The target is a DUF1798 family protein.

Target sequence: MLQQCIESLMNDIIRIEHYFKASKDGQQFNFVMDIQPFTEKVDKHLSMLENYKVQVISLPLMNEKKYQLMIAHIKDLSVSCFFSKTSKKVFIDQFKAVKHELHYLNRMINT

Starting minibinder: QSERQEALRALLQYIRKEIYEYPELQSEEHMRAEIKVLRDFEDGKMTAEEAREALREIIEEAKEEAQ

Predicted structure:
């Protein structure tokens, strides 16, 4: 269901934020054990969301361009969160945009 | 579908064998490149053989840089 897709992605961005903070605190992450499994999980959630694309882009504050940008940002964040060299400004700008869009989607499907 | 999932597992096993025991091969640049190859394979932009060769090239480049 669309609600479950939105909830899964909201949980993913919570984990993304935790990983980003950990990487800035000096935690090292392993490709096989940490990074690839998480990006695969996020990509799976995004592919499930694709089944509801027409419904999502029909919402008043959504369109095809915003949808694709949200997807691209989530994909970028799912990788960049693991690296201390990631620009804090770039990360926060992308994270904030995604968070606002997911919260909008969550509000609209619950009303 | 099942055949593609099996191919993905084989690609991941290849990465694990070549990288897991060599921490110097786990740089950000190489890990980003490997994830991009896996994503391109999943999106149908590469065959399994093309993805395997792309991964081999990334791993070989990493080994040369580590020397």
């Amino acid at each position: 269901m669309l609600q479950q897709c939105i909830e899964s992605l909201m949980n993913d961005i919570i984990r993304i934020e935790h990983y980003f903070k950990a990487s800035k605190d000096g935690q090292q992450f392993n490709f096989v054990m940490d990074i690839q499994p998480f990006t695969e999980k996020v990509d799976k959630h995004l592919s499930m969301l694709e089944n509801y694309k027409v419904q999502v882009i029909s919402l008043p504050l959504m369109n095809e361009k915003k949808y694709q940008l949200m997807i691209a940002h989530i994909k970028d964040l799912s990788v960049s969160c693991f690296f201390s060299k990631t620009s804090k400004k770039v990360f926060i700008d992308q994270f904030k945009a995604v968070k606002h869009e997911l919260h909008y989607l969550n509000r609209m499907i619950n009303t | 579908q099942s055949e593609r999932q099996e191919a993905l597992r084989a690609l991941l096993q290849y990465i694990r064998k070549e990288i897991y025991e060599y921490p110097e091969l786990q740089s950000e640049e190489h890990m980003r490149a490997e994830i991009k190859v896996l994503r391109d394979f999943e999106d149908g932009k590469m065959t399994a053989e093309e993805a395997r060769e792309a991964l081999r090239e990334i791993i070989e480049e990493a080994k040369e840089e580590a020397q």

All the structures and binding effects described here came from a structure prediction model, and none was measured in a laboratory.

The first design was Q26F, at a binder loop residue that hydrogen-bonded to target Asn30. Computed binding went down. The phenylalanine only grazed Asn30, so the ring apparently gained little to make up for the lost bond.

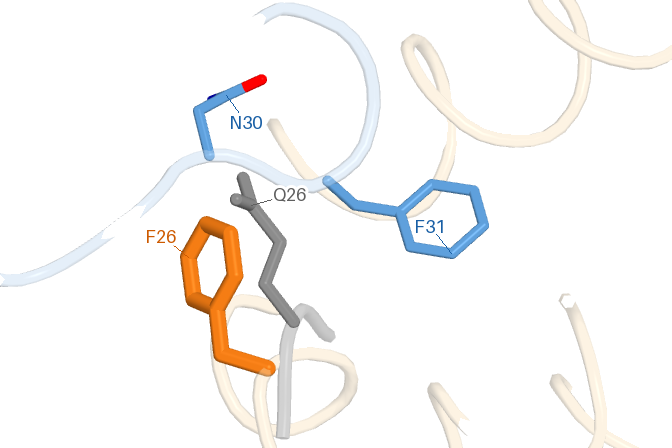
Q26F beside target Asn30 and Phe31, with the old side chain gray, the new one orange and target residues blue. In every panel, a dashed line is a polar contact in that particular model; some don't hold up in repeat predictions, and the text doesn't count them.

R32S+I35F changed two residues in the binder's second helix: Arg32 lay against target Val79, and Ile35 against target Phe31 and Thr39. The pair was computed to be highly unfavorable, and no reliable bound structure emerged. Serine may have been too short or the ring too bulky.

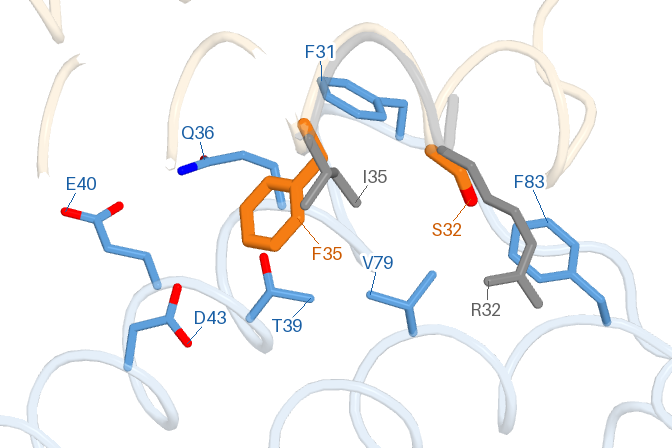
R32S+I35F laid onto the baseline pose, near target Phe31, Thr39 and Val79.

I35V+R39W trimmed the same isoleucine and replaced binder Arg39, which formed a salt bridge with target Asp43 and hydrogen-bonded to Ser78 and the backbone of Lys75. The modelled interaction got much weaker, and the binder's placement became uncertain. Valine offers less packing surface and tryptophan cannot form a salt bridge, so either could have contributed.

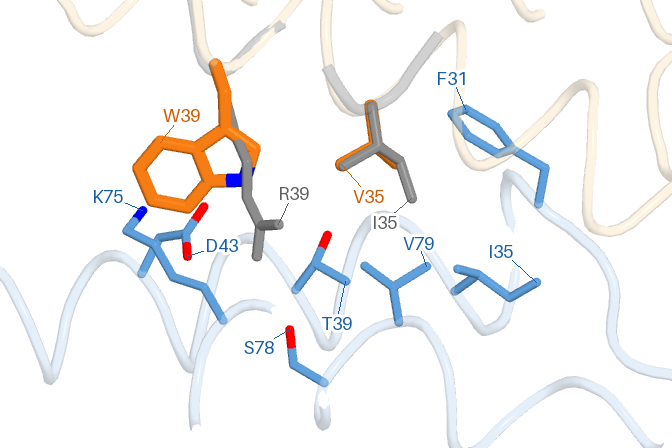
I35V+R39W overlaid on the baseline pose, with target Phe31, Thr39, Asp43 and Lys75.

E28M+R39F replaced that arginine along with binder Glu28, which rested on target Phe83. This design was far inferior by the score and had no dependable pose. Both replacements exchanged a charge for a hydrophobic group, and their effects could not be separated.

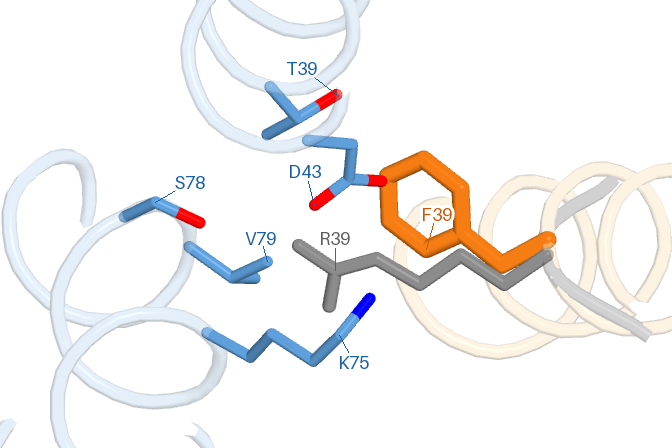
R39F, from E28M+R39F, placed on the baseline pose near target Asp43, Lys75 and Ser78.

R39T changed only the arginine that reached target Asp43, Lys75 and Ser78. Computed binding went down sharply, and the model could not settle on a complex. Threonine is short and uncharged, which suggested that the starting interface relied on the arginine's polar contacts.

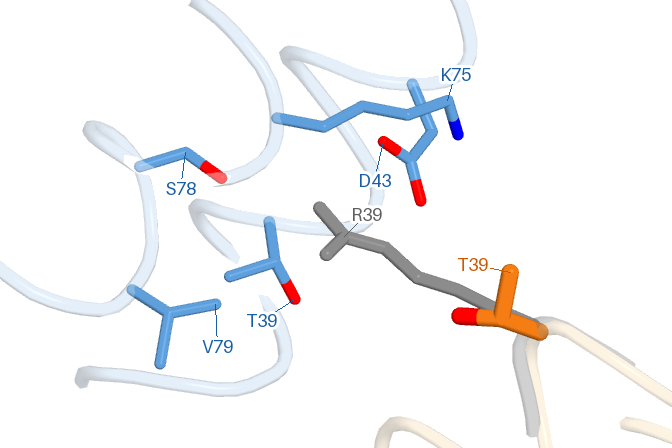
R39T on the baseline pose, facing target Asp43, Lys75 and Ser78.

In R16E+M31K, the old binder residues were Arg16, against target Val32, and Met31, nestled among target Phe31, Ile35 and Phe83. The combination was expected to reduce affinity greatly, and it gave no trustworthy pose. Burying a lysine's charge in a hydrophobic patch is a plausible cause, although the charge reversal at position 16 could also have mattered.

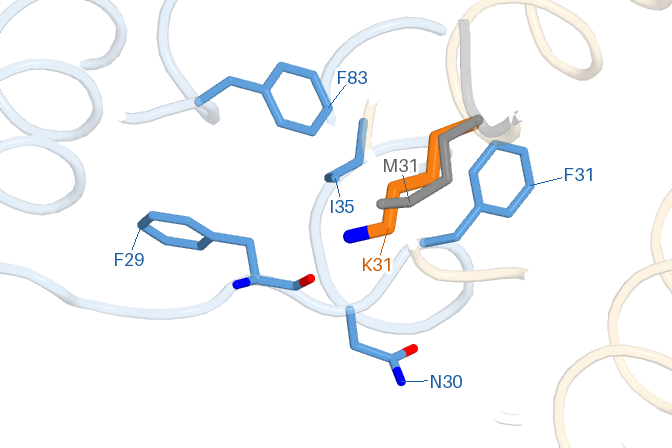
M31K, from R16E+M31K, superimposed on the baseline pose among target Phe31, Ile35 and Phe83.

E34M replaced a binder glutamate that leaned on target Phe31. The modelled interaction got stronger, and this became the baseline. Methionine kept the same contact, probably giving the aromatic ring a better partner than a carboxylate. The gain came even though binder Glu42 now sat near the like-charged target Glu40.

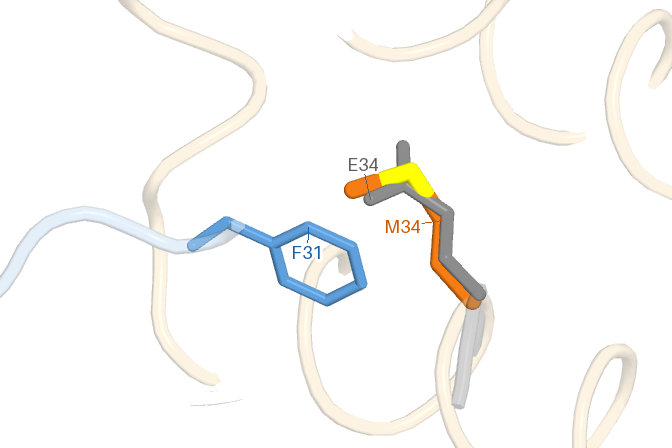
E34M next to target Phe31.

Next came L12F+E28H, where binder Leu12 had touched target Gln36 and binder Glu28 had touched target Phe83. The result was far inferior by the score, with no convincing placement of the binder. That left no contacts to show whether either new ring was at fault.

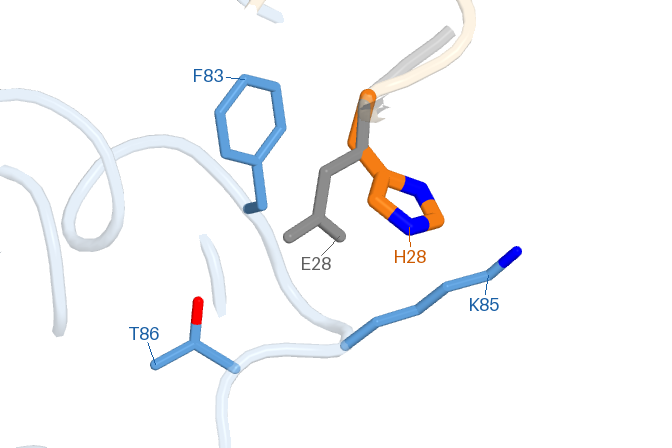
E28H, from L12F+E28H, laid onto the baseline pose near target Phe83, Lys85 and Thr86.

Q5R+M31V changed binder Gln5, which had no consistent target contact, and the methionine among target Phe31, Ile35 and Phe83. Computed binding went up by a wide margin, and both replacements entered the baseline. Arg5 formed a salt bridge with target Glu40, while Val31 kept all three hydrophobic partners. Binder Arg32 also traded its contact with target Val79 for a salt bridge with Asp76. The compact valine may have let the helix seat better, though this design alone could not apportion the credit.

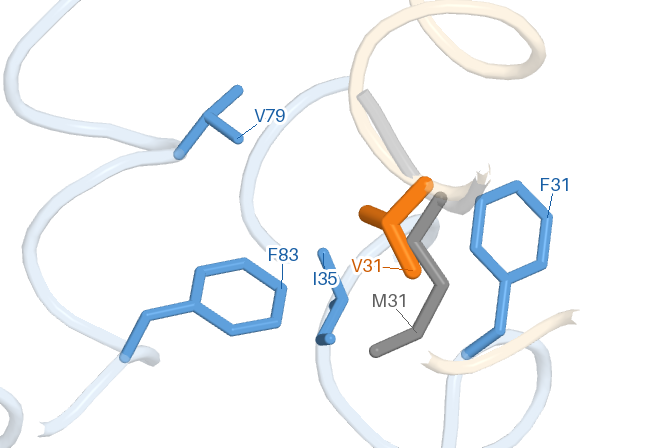
M31V, from Q5R+M31V, among target Phe31, Ile35, Val79 and Phe83.

I15V+R39A shortened binder Ile15, which touched target Phe31, and removed the arginine paired with target Asp43. Computed binding was essentially unchanged, so the baseline stayed. Val15 still reached Phe31, Ala39 only brushed Asp43, and binder Leu12 and Gln26 picked up packing on target Val32 and Phe31, respectively. Arg39 was thus dispensable in this combination, perhaps because the improved interface had enough support elsewhere.

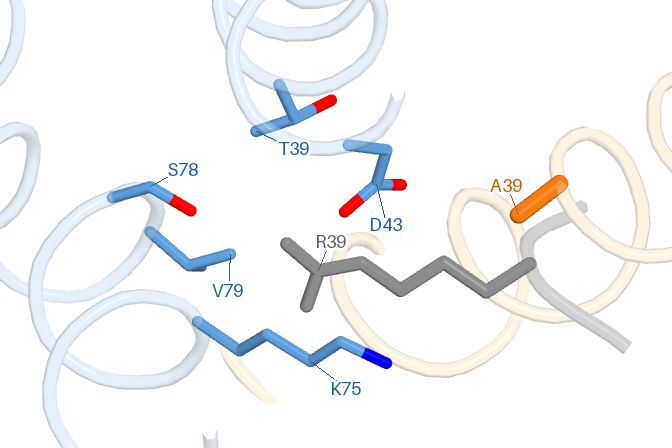
R39A, from I15V+R39A, opposite target Asp43, Lys75 and Ser78.

R5F replaced the binder arginine paired with target Glu40. It was computed to be about neutral and was not kept. Phe5 made no lasting target contact, so the salt bridge seemed to be worth little. By inference, Val31 was the likelier source of the earlier gain.

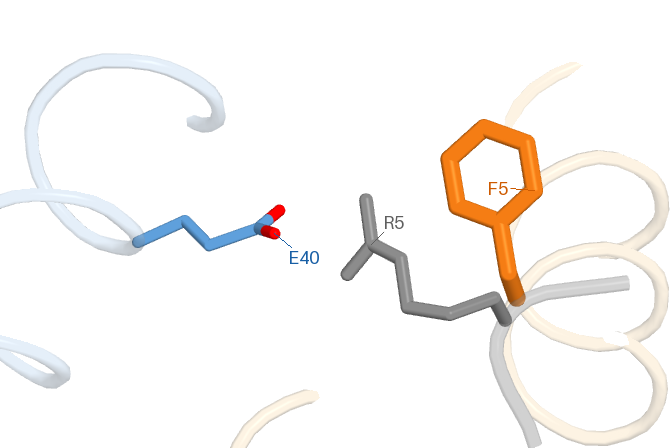
R5F near target Glu40.

V31M+E42R restored methionine in place of the binder valine touching target Phe31, Ile35 and Phe83, and reversed the charge of binder Glu42 near target Glu40. The modelled interaction got much weaker. Met31 kept the same partners and Arg42 lay against target Lys44, but binder Arg32 lost its salt bridge with target Asp76. The longer methionine may have disturbed the helix's seating, and Arg42 had itself acquired a like-charged neighbor.

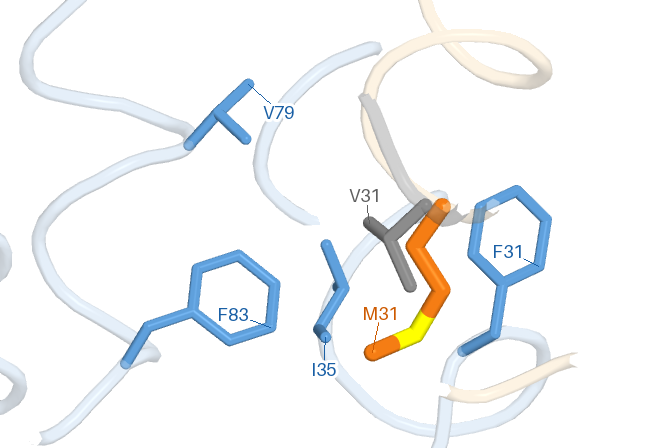
V31M, from V31M+E42R, with target Phe31, Ile35 and Phe83.

L8H+I35W altered binder Leu8, which skimmed target Gln36 and Glu40, and binder Ile35, which sat against target Phe31, Gln36 and Thr39. It was computed to be strongly unfavorable. His8 only grazed Glu40, whereas Trp35 extended its packing to target Glu40 and Val79 and hydrogen-bonded to target Asp43. However, binder Met34 and Leu38 both came off target Phe31. The large indole may have propped the helix away from that ring, gaining contacts at its neighbors' expense.

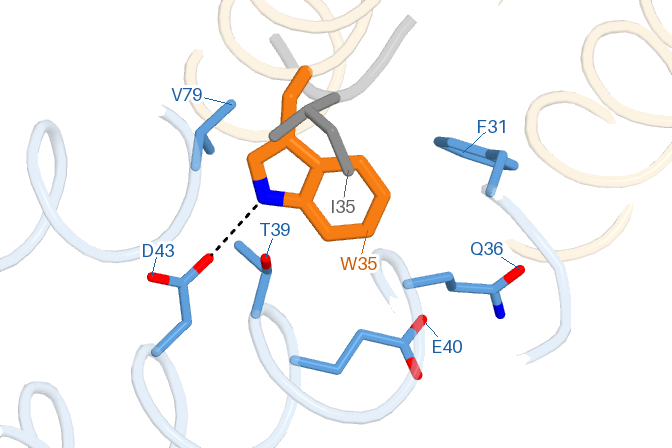
I35W, from L8H+I35W, among target Phe31, Gln36, Thr39, Glu40, Asp43 and Val79.

V31M+R32V changed the binder valine in the hydrophobic patch and the arginine paired with target Asp76. Computed binding went down steeply. Met31 again kept the patch contacts, but Val32 hardly reached target Val79 and Phe83, and binder Ile35 lost target Thr39. Both designs that restored Met31 also lacked the Asp76 salt bridge, so side-chain size and charge pairing remained entangled as explanations.

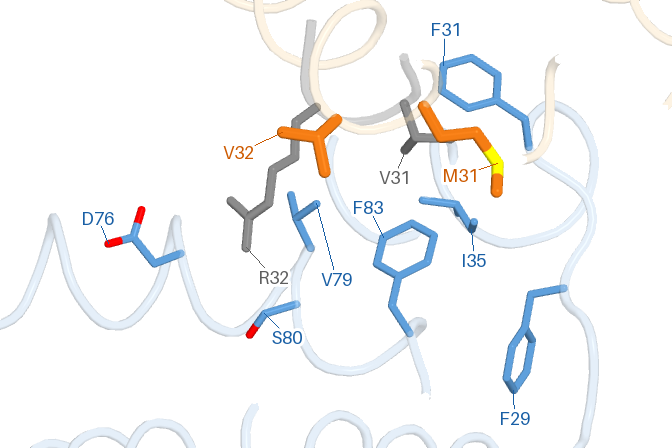
V31M+R32V near target Phe31, Ile35, Asp76, Val79 and Phe83.

Q26V+E28M replaced binder Gln26, by then hydrogen-bonded to the backbone of target Phe31, and binder Glu28 on target Phe83. This was expected to reduce affinity severely, and no well-defined complex was predicted. Valine may have fitted the loop poorly, or the glutamate may have mattered more than its one contact implied.

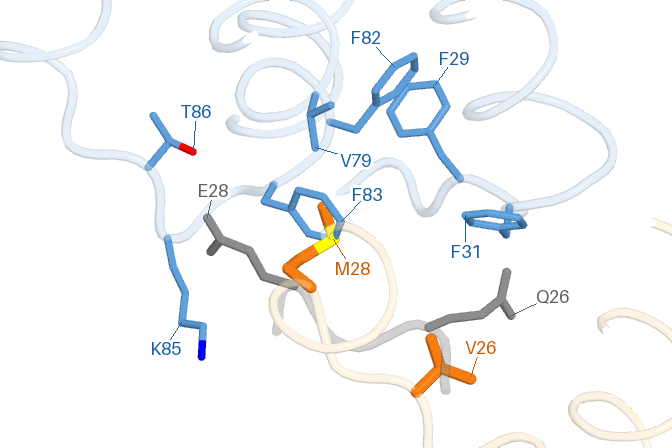
Q26V+E28M overlaid on the baseline pose, near target Phe29, Phe31 and Phe83.

Q26M+S27E changed the same glutamine and binder Ser27, which lightly touched target Phe83. The design was superior by the score and became the baseline. Met26 gave up the hydrogen bond and brushed target Phe29, Phe31, Ile35 and Phe83, Glu27 remained marginal, and binder Glu42 gained packing on target Glu40. A flexible nonpolar chain may suit the rim of this patch, but such faint contacts did not clearly explain the gain.

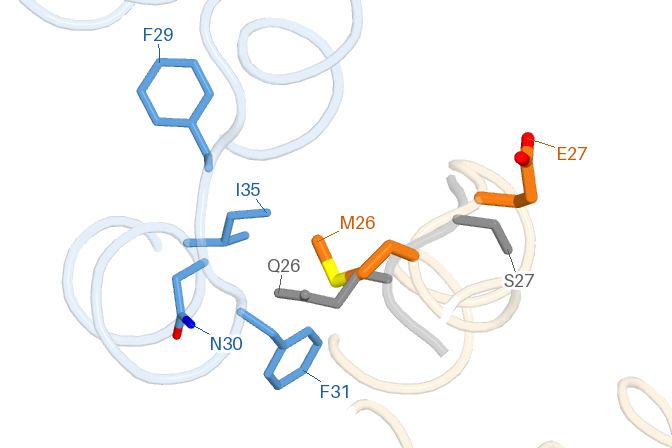
Q26M+S27E beside target Phe29, Asn30, Phe31 and Ile35.

E28D+I35M shortened the binder glutamate on target Phe83 and replaced binder Ile35, which now contacted target Phe31, Ile35, Gln36, Thr39 and Val79. The modelled interaction got far weaker. Asp28 still touched Phe83, but Met35 did not pack on target Ile35 or Val79. Isoleucine's branched shape probably filled this site better, though the aspartate may have shared the blame.

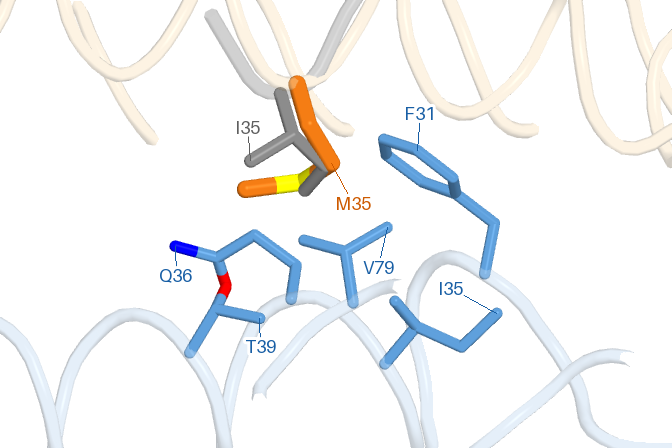
I35M, from E28D+I35M, with target Phe31, Ile35, Gln36, Thr39 and Val79.

L12V+E28Q replaced binder Leu12, which lay on target Phe31, Val32 and Gln36, and again the glutamate on target Phe83. Computed binding went down greatly, and the binder shifted. Val12 retained only Val32, while Gln28 moved to target Lys75, Asp76 and Val79. Binder Val31 lost target Ile35 and Phe83, and binder Arg32 lost its bridge to target Asp76. One or both original residues apparently helped hold the binder in register.

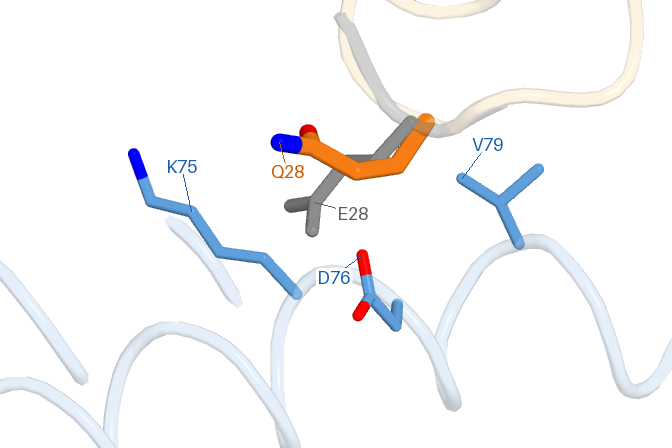
E28Q, from L12V+E28Q, near target Lys75, Asp76 and Val79, with the old binder laid onto the new pose.

The best design overall carried Q5R+Q26M+S27E+M31V+E34M. It was far superior to the start by the score, and its interface was predicted with confidence.

Final sequence: QSERREALRALLQYIRKEIYEYPELMEEEHVRAMIKVLRDFEDGKMTAEEAREALREIIEEAKEEAQ

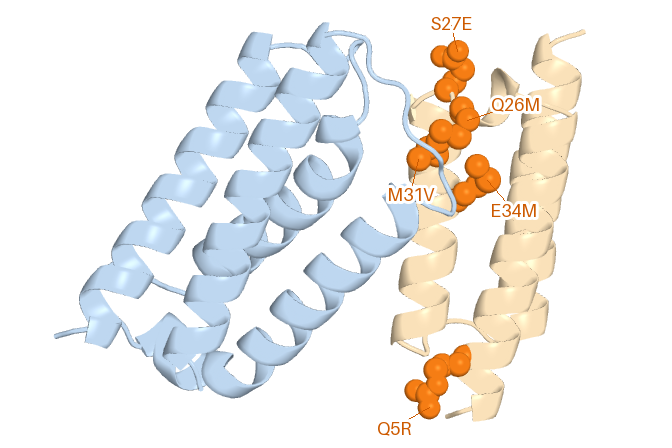
The final complex, with the target pale blue, the binder pale orange and side chains that differ from the start as orange spheres.

The predictions favor a binder that surrounds target Phe31 with aliphatic side chains, supplied here by Leu12, Ile15, Ile19, Val31, Met34, Ile35 and Leu38. Binder position 34 did better with methionine than glutamate. Position 31 appears to want a compact hydrophobe against target Phe31, Ile35 and Phe83, and position 35 an isoleucine reaching target Thr39 and Val79. Around this core, the predictions favor Arg32 paired with target Asp76, Glu28 against target Phe83, and Met26 together with Glu27 in the loop.

Binder Arg39 looks worth keeping for target Asp43, although its loss was tolerated in one improved background, and position 5 seems permissive. The predictions argue against phenylalanine at 26, aromatic bulk at 12 or 35, lysine or methionine at 31, and replacing Glu28. All of these warnings except the first rest on paired replacements, so they are less certain for any single position.